Designing a minibinder against a GreA/GreB domain protein

The target is a transcription elongation factor GreA/GreB C-terminal domain-containing protein from Paenibacillus: MNPSFGRGARTQLINQLLYFDEQSSAFLDDFCPQQGKERVNLEKFIEQYTAVLERLLAQDEVQFMQSLYSKVLIGSSVKVKYDDDGLEETFTIVFPTLTAPDKNYVSFLSPMGRQLLLATSGAVLTIEIPAGSFTVTIEEVKYACSGEFTKTG

The starting binder has 85 residues: QNMEPRVRRLFRRIGLFYEETPENRGEIKRVRRILRRAEEEVLRLLREGELSEEEILRLVEAILREAFRFLREVEEEERRRRRRQ

Computed backbone of the complex, before any changes:
């Protein structure tokens, strides 16, 4: 693996950790402003994610690089296989403002992104949406360096 | 390639990207109802052989493009309202 790639990915994930530490209230105000169960659940989800980031970033470079190929993070590219027809599709997990359905960029807050986040390569997941549920297998995880929270800001 | 599973997968795609919120529930329910009816009609056309597979895919693509455009606008308007409050 290229050490320069590892440092770039590590820097991006550190920036995510700093962002959530400093800006979580503003983020929640933008995406879940109503006080209540949904806001509390999102707070807990962010805390879970940042706790995982802290553990990953504490790893040495070899272990950190292995984690980038095994765990779905904000910025990961995730290849899934649909069990019903065997078709494969690749999604990139991004911050909400970077959502782009034509590029398969799914927000980590979207139904698909939320259910993929923190999953492990090889996992079999039941994805639930209002139209029903379906099963996917995570075939491959890569960190695609798409974990920026703003492109120009 | 079996087109029915493909059509069903395409129509569920909206639900991968967008979820109901209290603020947009009415708009999302309307879109889902319209898409459900559209899906049933597309599957009927496919089963009856009225349209080729290529024509079916173009029709589905056009329907979903409009739905994504609308839902994106709904989500953006929600965010503008939140920022004003």
């Amino acid at each position: 693996m290229n050490p320069s790639f590892g440092r770039g990915a590590r820097t991006q994930l550190i920036n995510q950790l700093l962002y959530f530490d400093e800006q979580s209230s503003a983020f929640l105000d933008d995406f879940c402003p109503q006080q209540g169960k949904e806001r509390v659940n999102l707070e807990k989800f962010i805390e879970q994610y940042t706790a995982v980031l802290e553990r990953l970033l504490a790893q040495d470079e070899v272990q950190f690089m292995q984690s980038l190929y095994s765990k779905v993070l904000i910025g990961s590219s995730v290849k899934v296989k649909y069990d019903d027809d065997g078709l494969e599709e690749t999604f990139t997990i991004v911050f909400p403002t970077l959502t782009a359905p034509d590029k398969n960029y799914v927000s980590f807050l979207s139904p698909m992104g939320r259910q993929l986040l923190l999953a492990t390569s090889g996992a079999v997941l039941t994805i639930e949406i209002p139209a029903g549920s379906f099963t996917v297998t995570i075939e491959e995880v890569k960190y695609a360096c798409s974990g920026e929270f703003t492109k120009t800001g | 390639q079996n087109m029915e599973p493909r059509v069903r997968r395409l129509f569920r795609r909206i639900g991968l990207f967008y979820e109901e919120t209290p603020e947009n529930r009415g708009e999302i329910k309307r879109v889902r109802r319209i898409l459900r009816r559209a899906e049933e009609e597309v599957l009927r056309l496919l089963r009856e052989g009225e349209l080729s597979e290529e024509e079916i895919l173009r029709l589905v693509e056009a329907i979903l493009r409009e739905a994504f455009r609308f839902l994106r606008e709904v989500e953006e308007e929600e965010r503008r309202r939140r920022r004003r409050q």

The site includes a hydrophobic patch formed by target Phe91, Met112, Ile129 and Phe134, with acidic Asp84, Asp85 and Glu89 nearby. Binder helix 1 lies across this surface, helix 2 meets target Pro130, and helix 3 reaches target Pro101, Asp30 and Phe31.

All structures and binding effects here are computed, not measured. Each mutant is made from, and compared with, the best binder so far, called the incumbent.

1. Leu16Met and Phe68Met alter a leucine in the target's hydrophobic patch and a ring resting on target Pro101. Predicted affinity is lower. Both methionines make contact, but Met16 loses target Ile129, and binder Arg79 leaves target Phe31. Flexible chains may fit less snugly at either position.

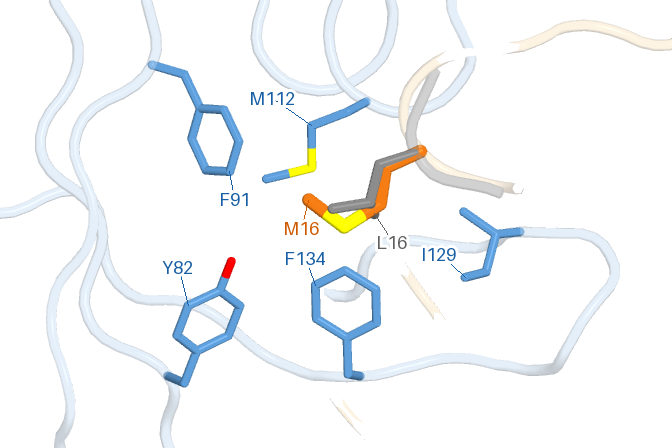
Leu16Met is shown near target Phe91, Met112, Ile129 and Phe134, with the old side chain gray, the new one orange and target residues blue. Throughout, dashed lines are the polar contacts of just the one model drawn; a bond that most other predictions lack is treated as absent in the text.

2. Arg9Val, Leu16Val and Phe68Val shorten those same two residues and an arginine that lies against target Tyr82 and Leu87 and pairs with Asp85. The mutant is a far poorer predicted binder. No reliable pose emerges; valine is plausibly too short at one or more positions.

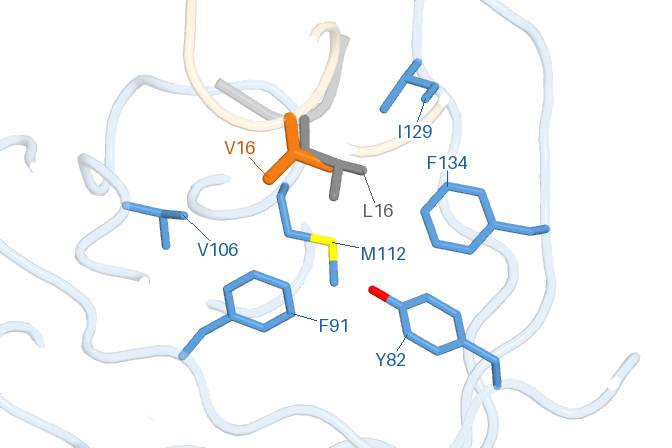
Leu16Val is shown with target Phe91, Met112, Ile129 and Phe134.

3. Arg9Ile, Phe68Ile and Arg79Glu replace partners of target Asp85, Pro101 and Phe31, respectively. Predicted affinity is much lower, and the binder's placement is uncertain. Losing a salt bridge and adding negative charge near target Asp30 could both contribute.

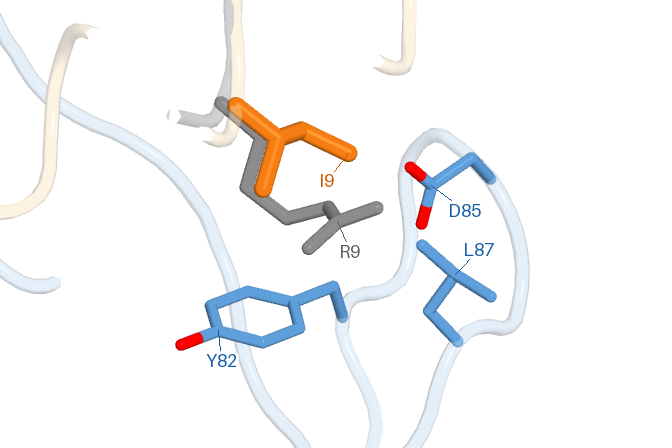
Arg9Ile is shown with target Tyr82, Asp85 and Leu87.

4. Arg32Leu changes a residue touching target Pro130, and Arg72Gln one without a lasting contact. This is a better predicted binder and becomes the incumbent. Neither new side chain steadily touches the target, so the contacts do not explain the gain.

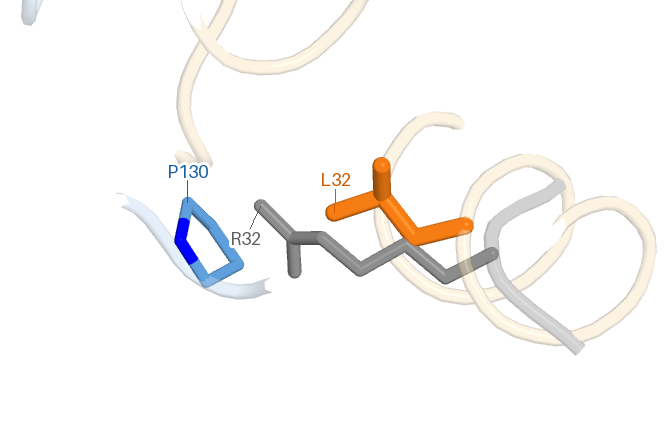
Arg32Leu is shown with target Pro130.

5. Arg6Gly, Phe17Ser and Tyr18Trp come together. Arg6 has no regular partner, Phe17 sits on target Pro101 and Val106, and Tyr18 grazes target Pro101 and Pro111. Predicted affinity is far lower, with no dependable pose. Serine cannot supply the ring's nonpolar surface, and glycine may loosen the helix, but the effects cannot be separated.

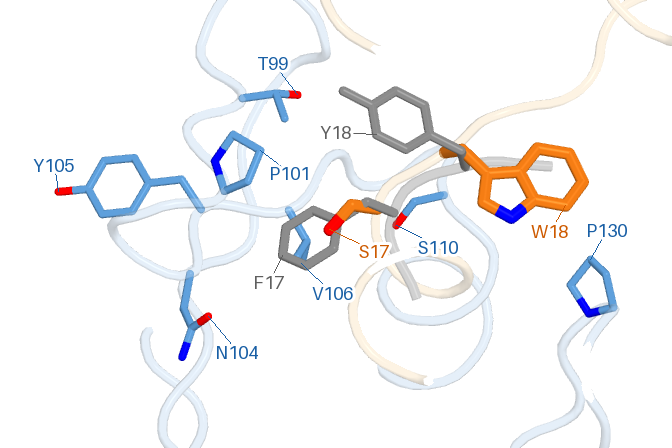
Phe17Ser and Tyr18Trp are shown with target Thr99, Pro101 and Val106.

6. Arg6Glu and Ile28Tyr alter residues without steady contacts, while Gly15Gln adds a side chain where glycine brushes target Pro111 and Ile129. Predicted affinity is higher, and all three are kept. Gln15 lies against target Ile129 and Pro130 and hydrogen-bonds to the Ala131 backbone. Tyr28 skims target Pro130, Glu6 stays free, and binder Arg12 loses its salt bridge to target Asp84. The glutamine's contacts offer a plausible reason, though it is not tested alone.

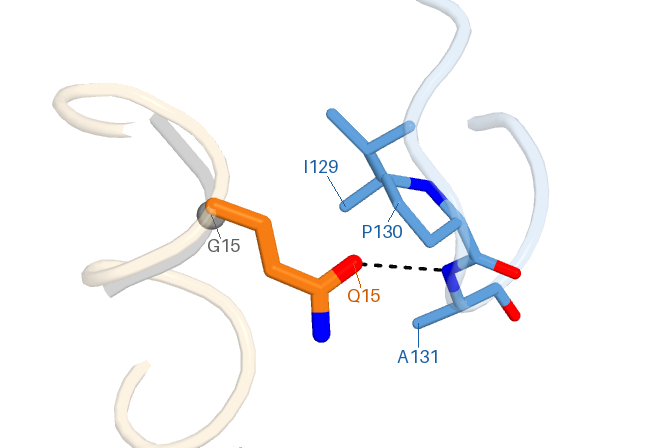
Gly15Gln is shown with target Ile129, Pro130 and Ala131.

7. Arg83Gln neutralizes a residue salt-bridged to target Asp30. Predicted affinity is about the same, so the incumbent stays. Gln83 finds no lasting partner, and binder Arg79 slips off target Phe31. An ion pair near the helix end may be worth little because water competes for both charges.

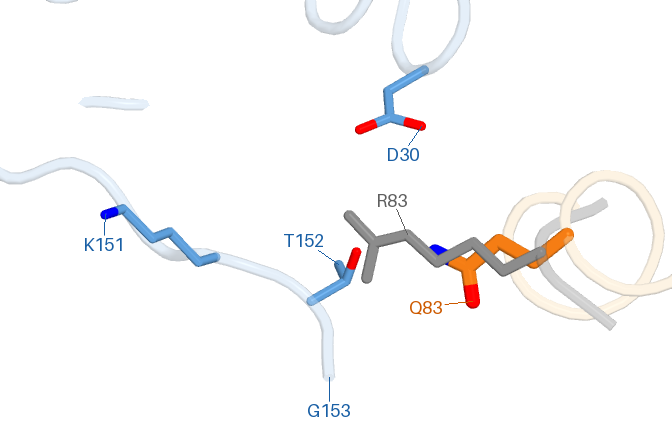
Arg83Gln is shown with target Asp30 and Thr152.

8. Pro5Leu, Arg12Glu and Arg79Glu are combined. Pro5 grazes target Asp85, Arg12 rests on target Ile129 and Phe134, and Arg79 on target Phe31. The result is a much poorer predicted binder that cannot be placed reliably. The glutamates may be repelled by target Asp84 and Asp30.

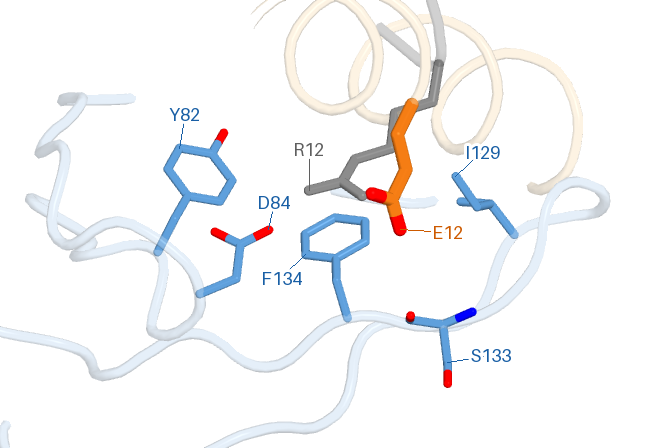
Arg12Glu, laid onto the incumbent's pose, is shown with target Asp84, Ile129 and Phe134.

9. Arg12Ile, Tyr18Met and Arg83Phe change, in order, a contact with target Ile129 and Phe134, a light touch on Thr99 and Pro111, and the bridge to Asp30. Predicted affinity is far lower. Without a trustworthy pose the cause is unclear, although mutant 7 suggests that losing the bridge is not enough.

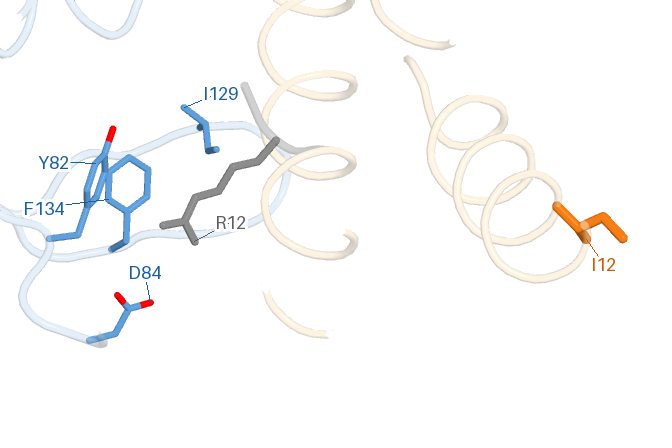
Arg12Ile, laid onto the incumbent's pose, is shown with target Tyr82, Ile129 and Phe134.

10. Arg79Leu replaces the arginine lying against target Phe31. With higher predicted affinity, this mutant becomes the incumbent. Leu79 contacts both target Asp30 and Phe31. A compact, helix-favoring hydrocarbon probably suits the aromatic ring better than a long, mobile, charged chain.

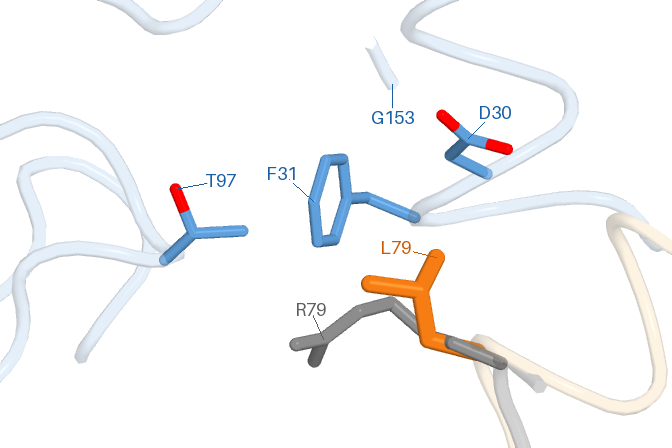
Arg79Leu is shown with target Asp30 and Phe31.

11. Phe17Tyr and Phe68Leu change two rings on target Pro101, with Phe17 also reaching target Phe91 and Val106. The mutant is a poorer predicted binder. Both replacements still meet Pro101, but Tyr17 loses Phe91, and binder Arg13 loses its hydrogen bond to the Pro101 backbone. Either the added hydroxyl or the smaller leucine could disturb the fit.

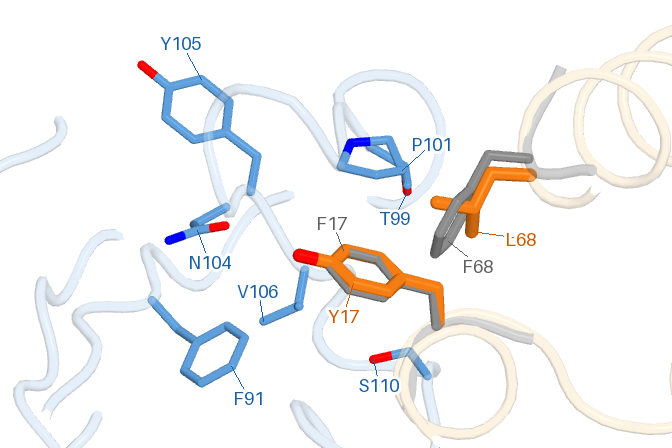
Phe17Tyr and Phe68Leu are shown with target Phe91, Pro101 and Val106.

12. Pro5Ala alters a residue early in helix 1 that has no persistent target contact. Predicted affinity is essentially unchanged, and proline is retained. Alanine also makes no steady contact, suggesting that this position contributes little.

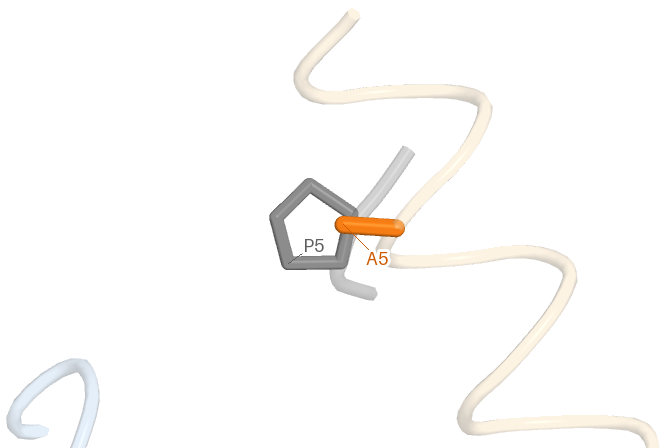
Pro5Ala is shown with no target residue close enough to draw.

13. Gln15Ile and Leu79Lys replace the glutamine engaging target Ile129, Pro130 and Ala131 and the leucine on target Asp30 and Phe31. Predicted affinity is much lower. Ile15 keeps only Ile129, Lys79 has no steady partner, and binder Arg83 loses its bridge to Asp30. Isoleucine's side chain cannot hydrogen-bond and lysine is less hydrophobic than leucine, so two regions probably suffer together.

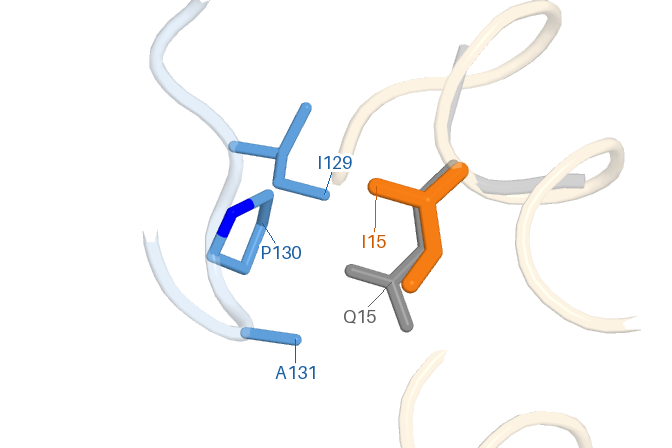
Gln15Ile is shown with target Ile129, Pro130 and Ala131.

14. Arg13Lys accompanies Leu71Met. Arg13 pairs with target Glu89 and hydrogen-bonds to target Asn104 and the Pro101 backbone, while Leu71 has no regular target contact. A better predicted binder results, and both mutations carry forward. Lys13 keeps Glu89 and Asn104 but drops the backbone bond, Met71 stays off the interface, and binder Phe17 trades target Phe91 for Thr99. Lysine may fit this polar spot more easily, or methionine may adjust the binder's own packing.

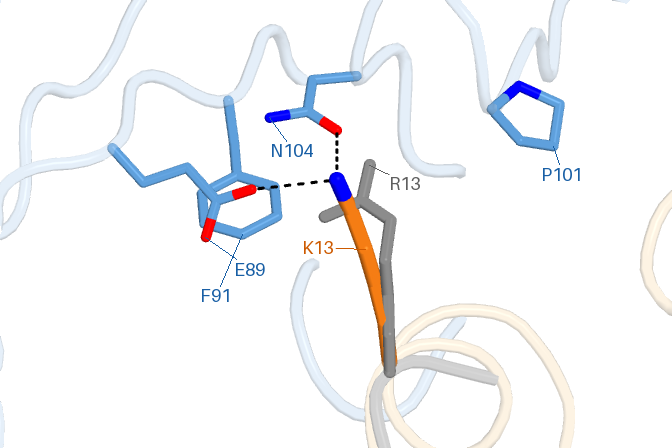
Arg13Lys is shown with target Glu89, Pro101 and Asn104.

15. Arg12Gln changes the residue on target Ile129 and Phe134, and Arg37Glu one with no steady contact. Predicted affinity barely moves, so neither is kept. Gln12 meets target Ala131, binder Arg83 hydrogen-bonds to the target Thr152 backbone, and binder Leu16 loses Ile129. These gains and losses may cancel.

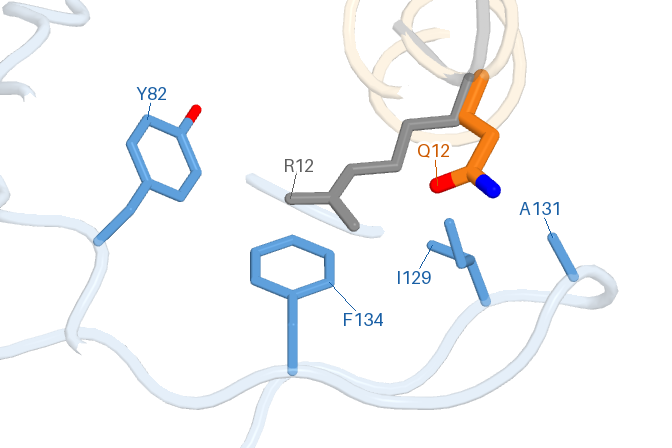
Arg12Gln is shown with target Ile129, Ala131 and Phe134.

16. Leu16Pro replaces the leucine in the hydrophobic patch, whose backbone also hydrogen-bonds to target Ser110 and Met112. This single mutation gives a far poorer predicted binder, with no credible pose. Proline lacks both leucine's reach and a backbone NH, so it probably spoils the packing and distorts the helix end.

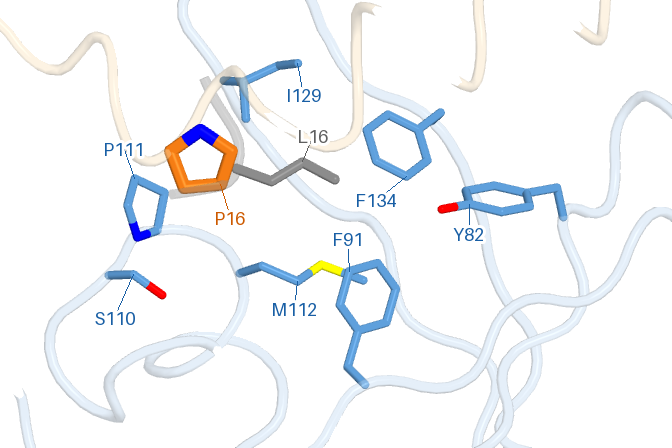
Leu16Pro, laid onto the incumbent's pose, is shown with target Phe91, Ser110, Met112 and Phe134.

17. Pro5Ala and Phe68Leu alter a glancing contact with target Asp85 and the ring on target Pro101. Predicted affinity is lower. Both contacts persist, but binder Leu16 loses target Ile129. Since Pro5Ala alone is neutral in mutant 12, Phe68Leu is the likely cause, perhaps because an aromatic face suits proline better.

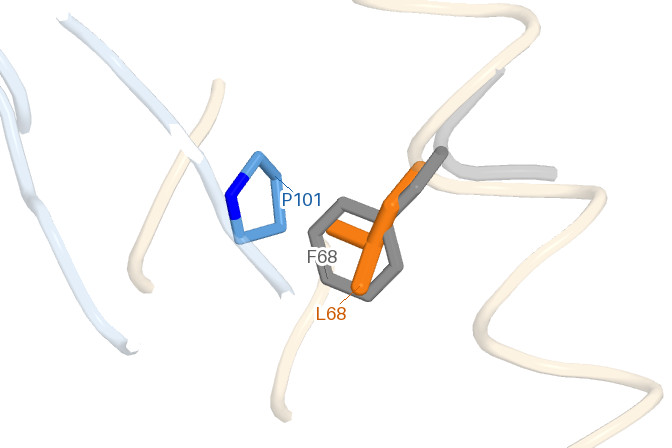
Phe68Leu is shown with target Pro101.

The best design is mutant 14, a far better predicted binder than the start, with a confidently modelled interface. It carries Arg6Glu, Arg13Lys, Gly15Gln, Ile28Tyr, Arg32Leu, Leu71Met, Arg72Gln and Arg79Leu.

Its sequence is: QNMEPEVRRLFRKIQLFYEETPENRGEYKRVLRILRRAEEEVLRLLREGELSEEEILRLVEAILREAFRFMQEVEEEELRRRRRQ

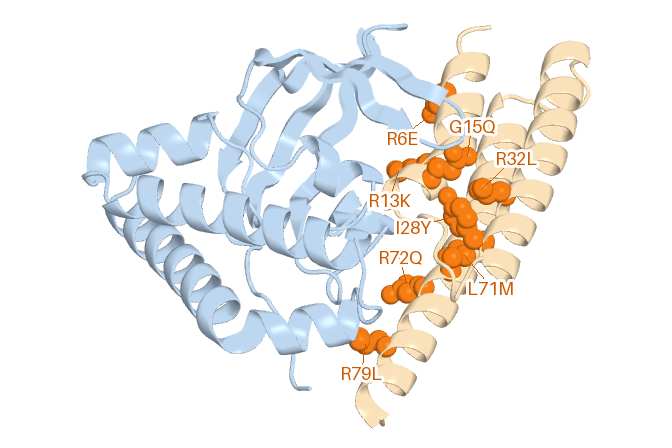
The final complex is shown with the target pale blue, the binder pale orange and side chains that differ from the start as orange spheres.

The predictions favor an interface centered on binder helix 1. Leucine at 16 fills the hydrophobic patch, phenylalanine at 17 covers target Pro101 and Val106, and glutamine at 15 reaches the target Ala131 backbone. Positive side chains, arginine at 9 and lysine at 13, meet the target's acidic residues, while binder Glu19, never varied, pairs with target Arg114. On helix 3, the predictions favor an aromatic ring at 68 and leucine at 79. Positions 12 and 83 tolerate glutamine.

They argue most directly against proline at 16. Evidence from combined mutations, which is less certain, also disfavors valine or isoleucine at 9, glutamate or isoleucine at 12, isoleucine at 15, other replacements tried at 16, 17 and 68, and glutamate or lysine at 79.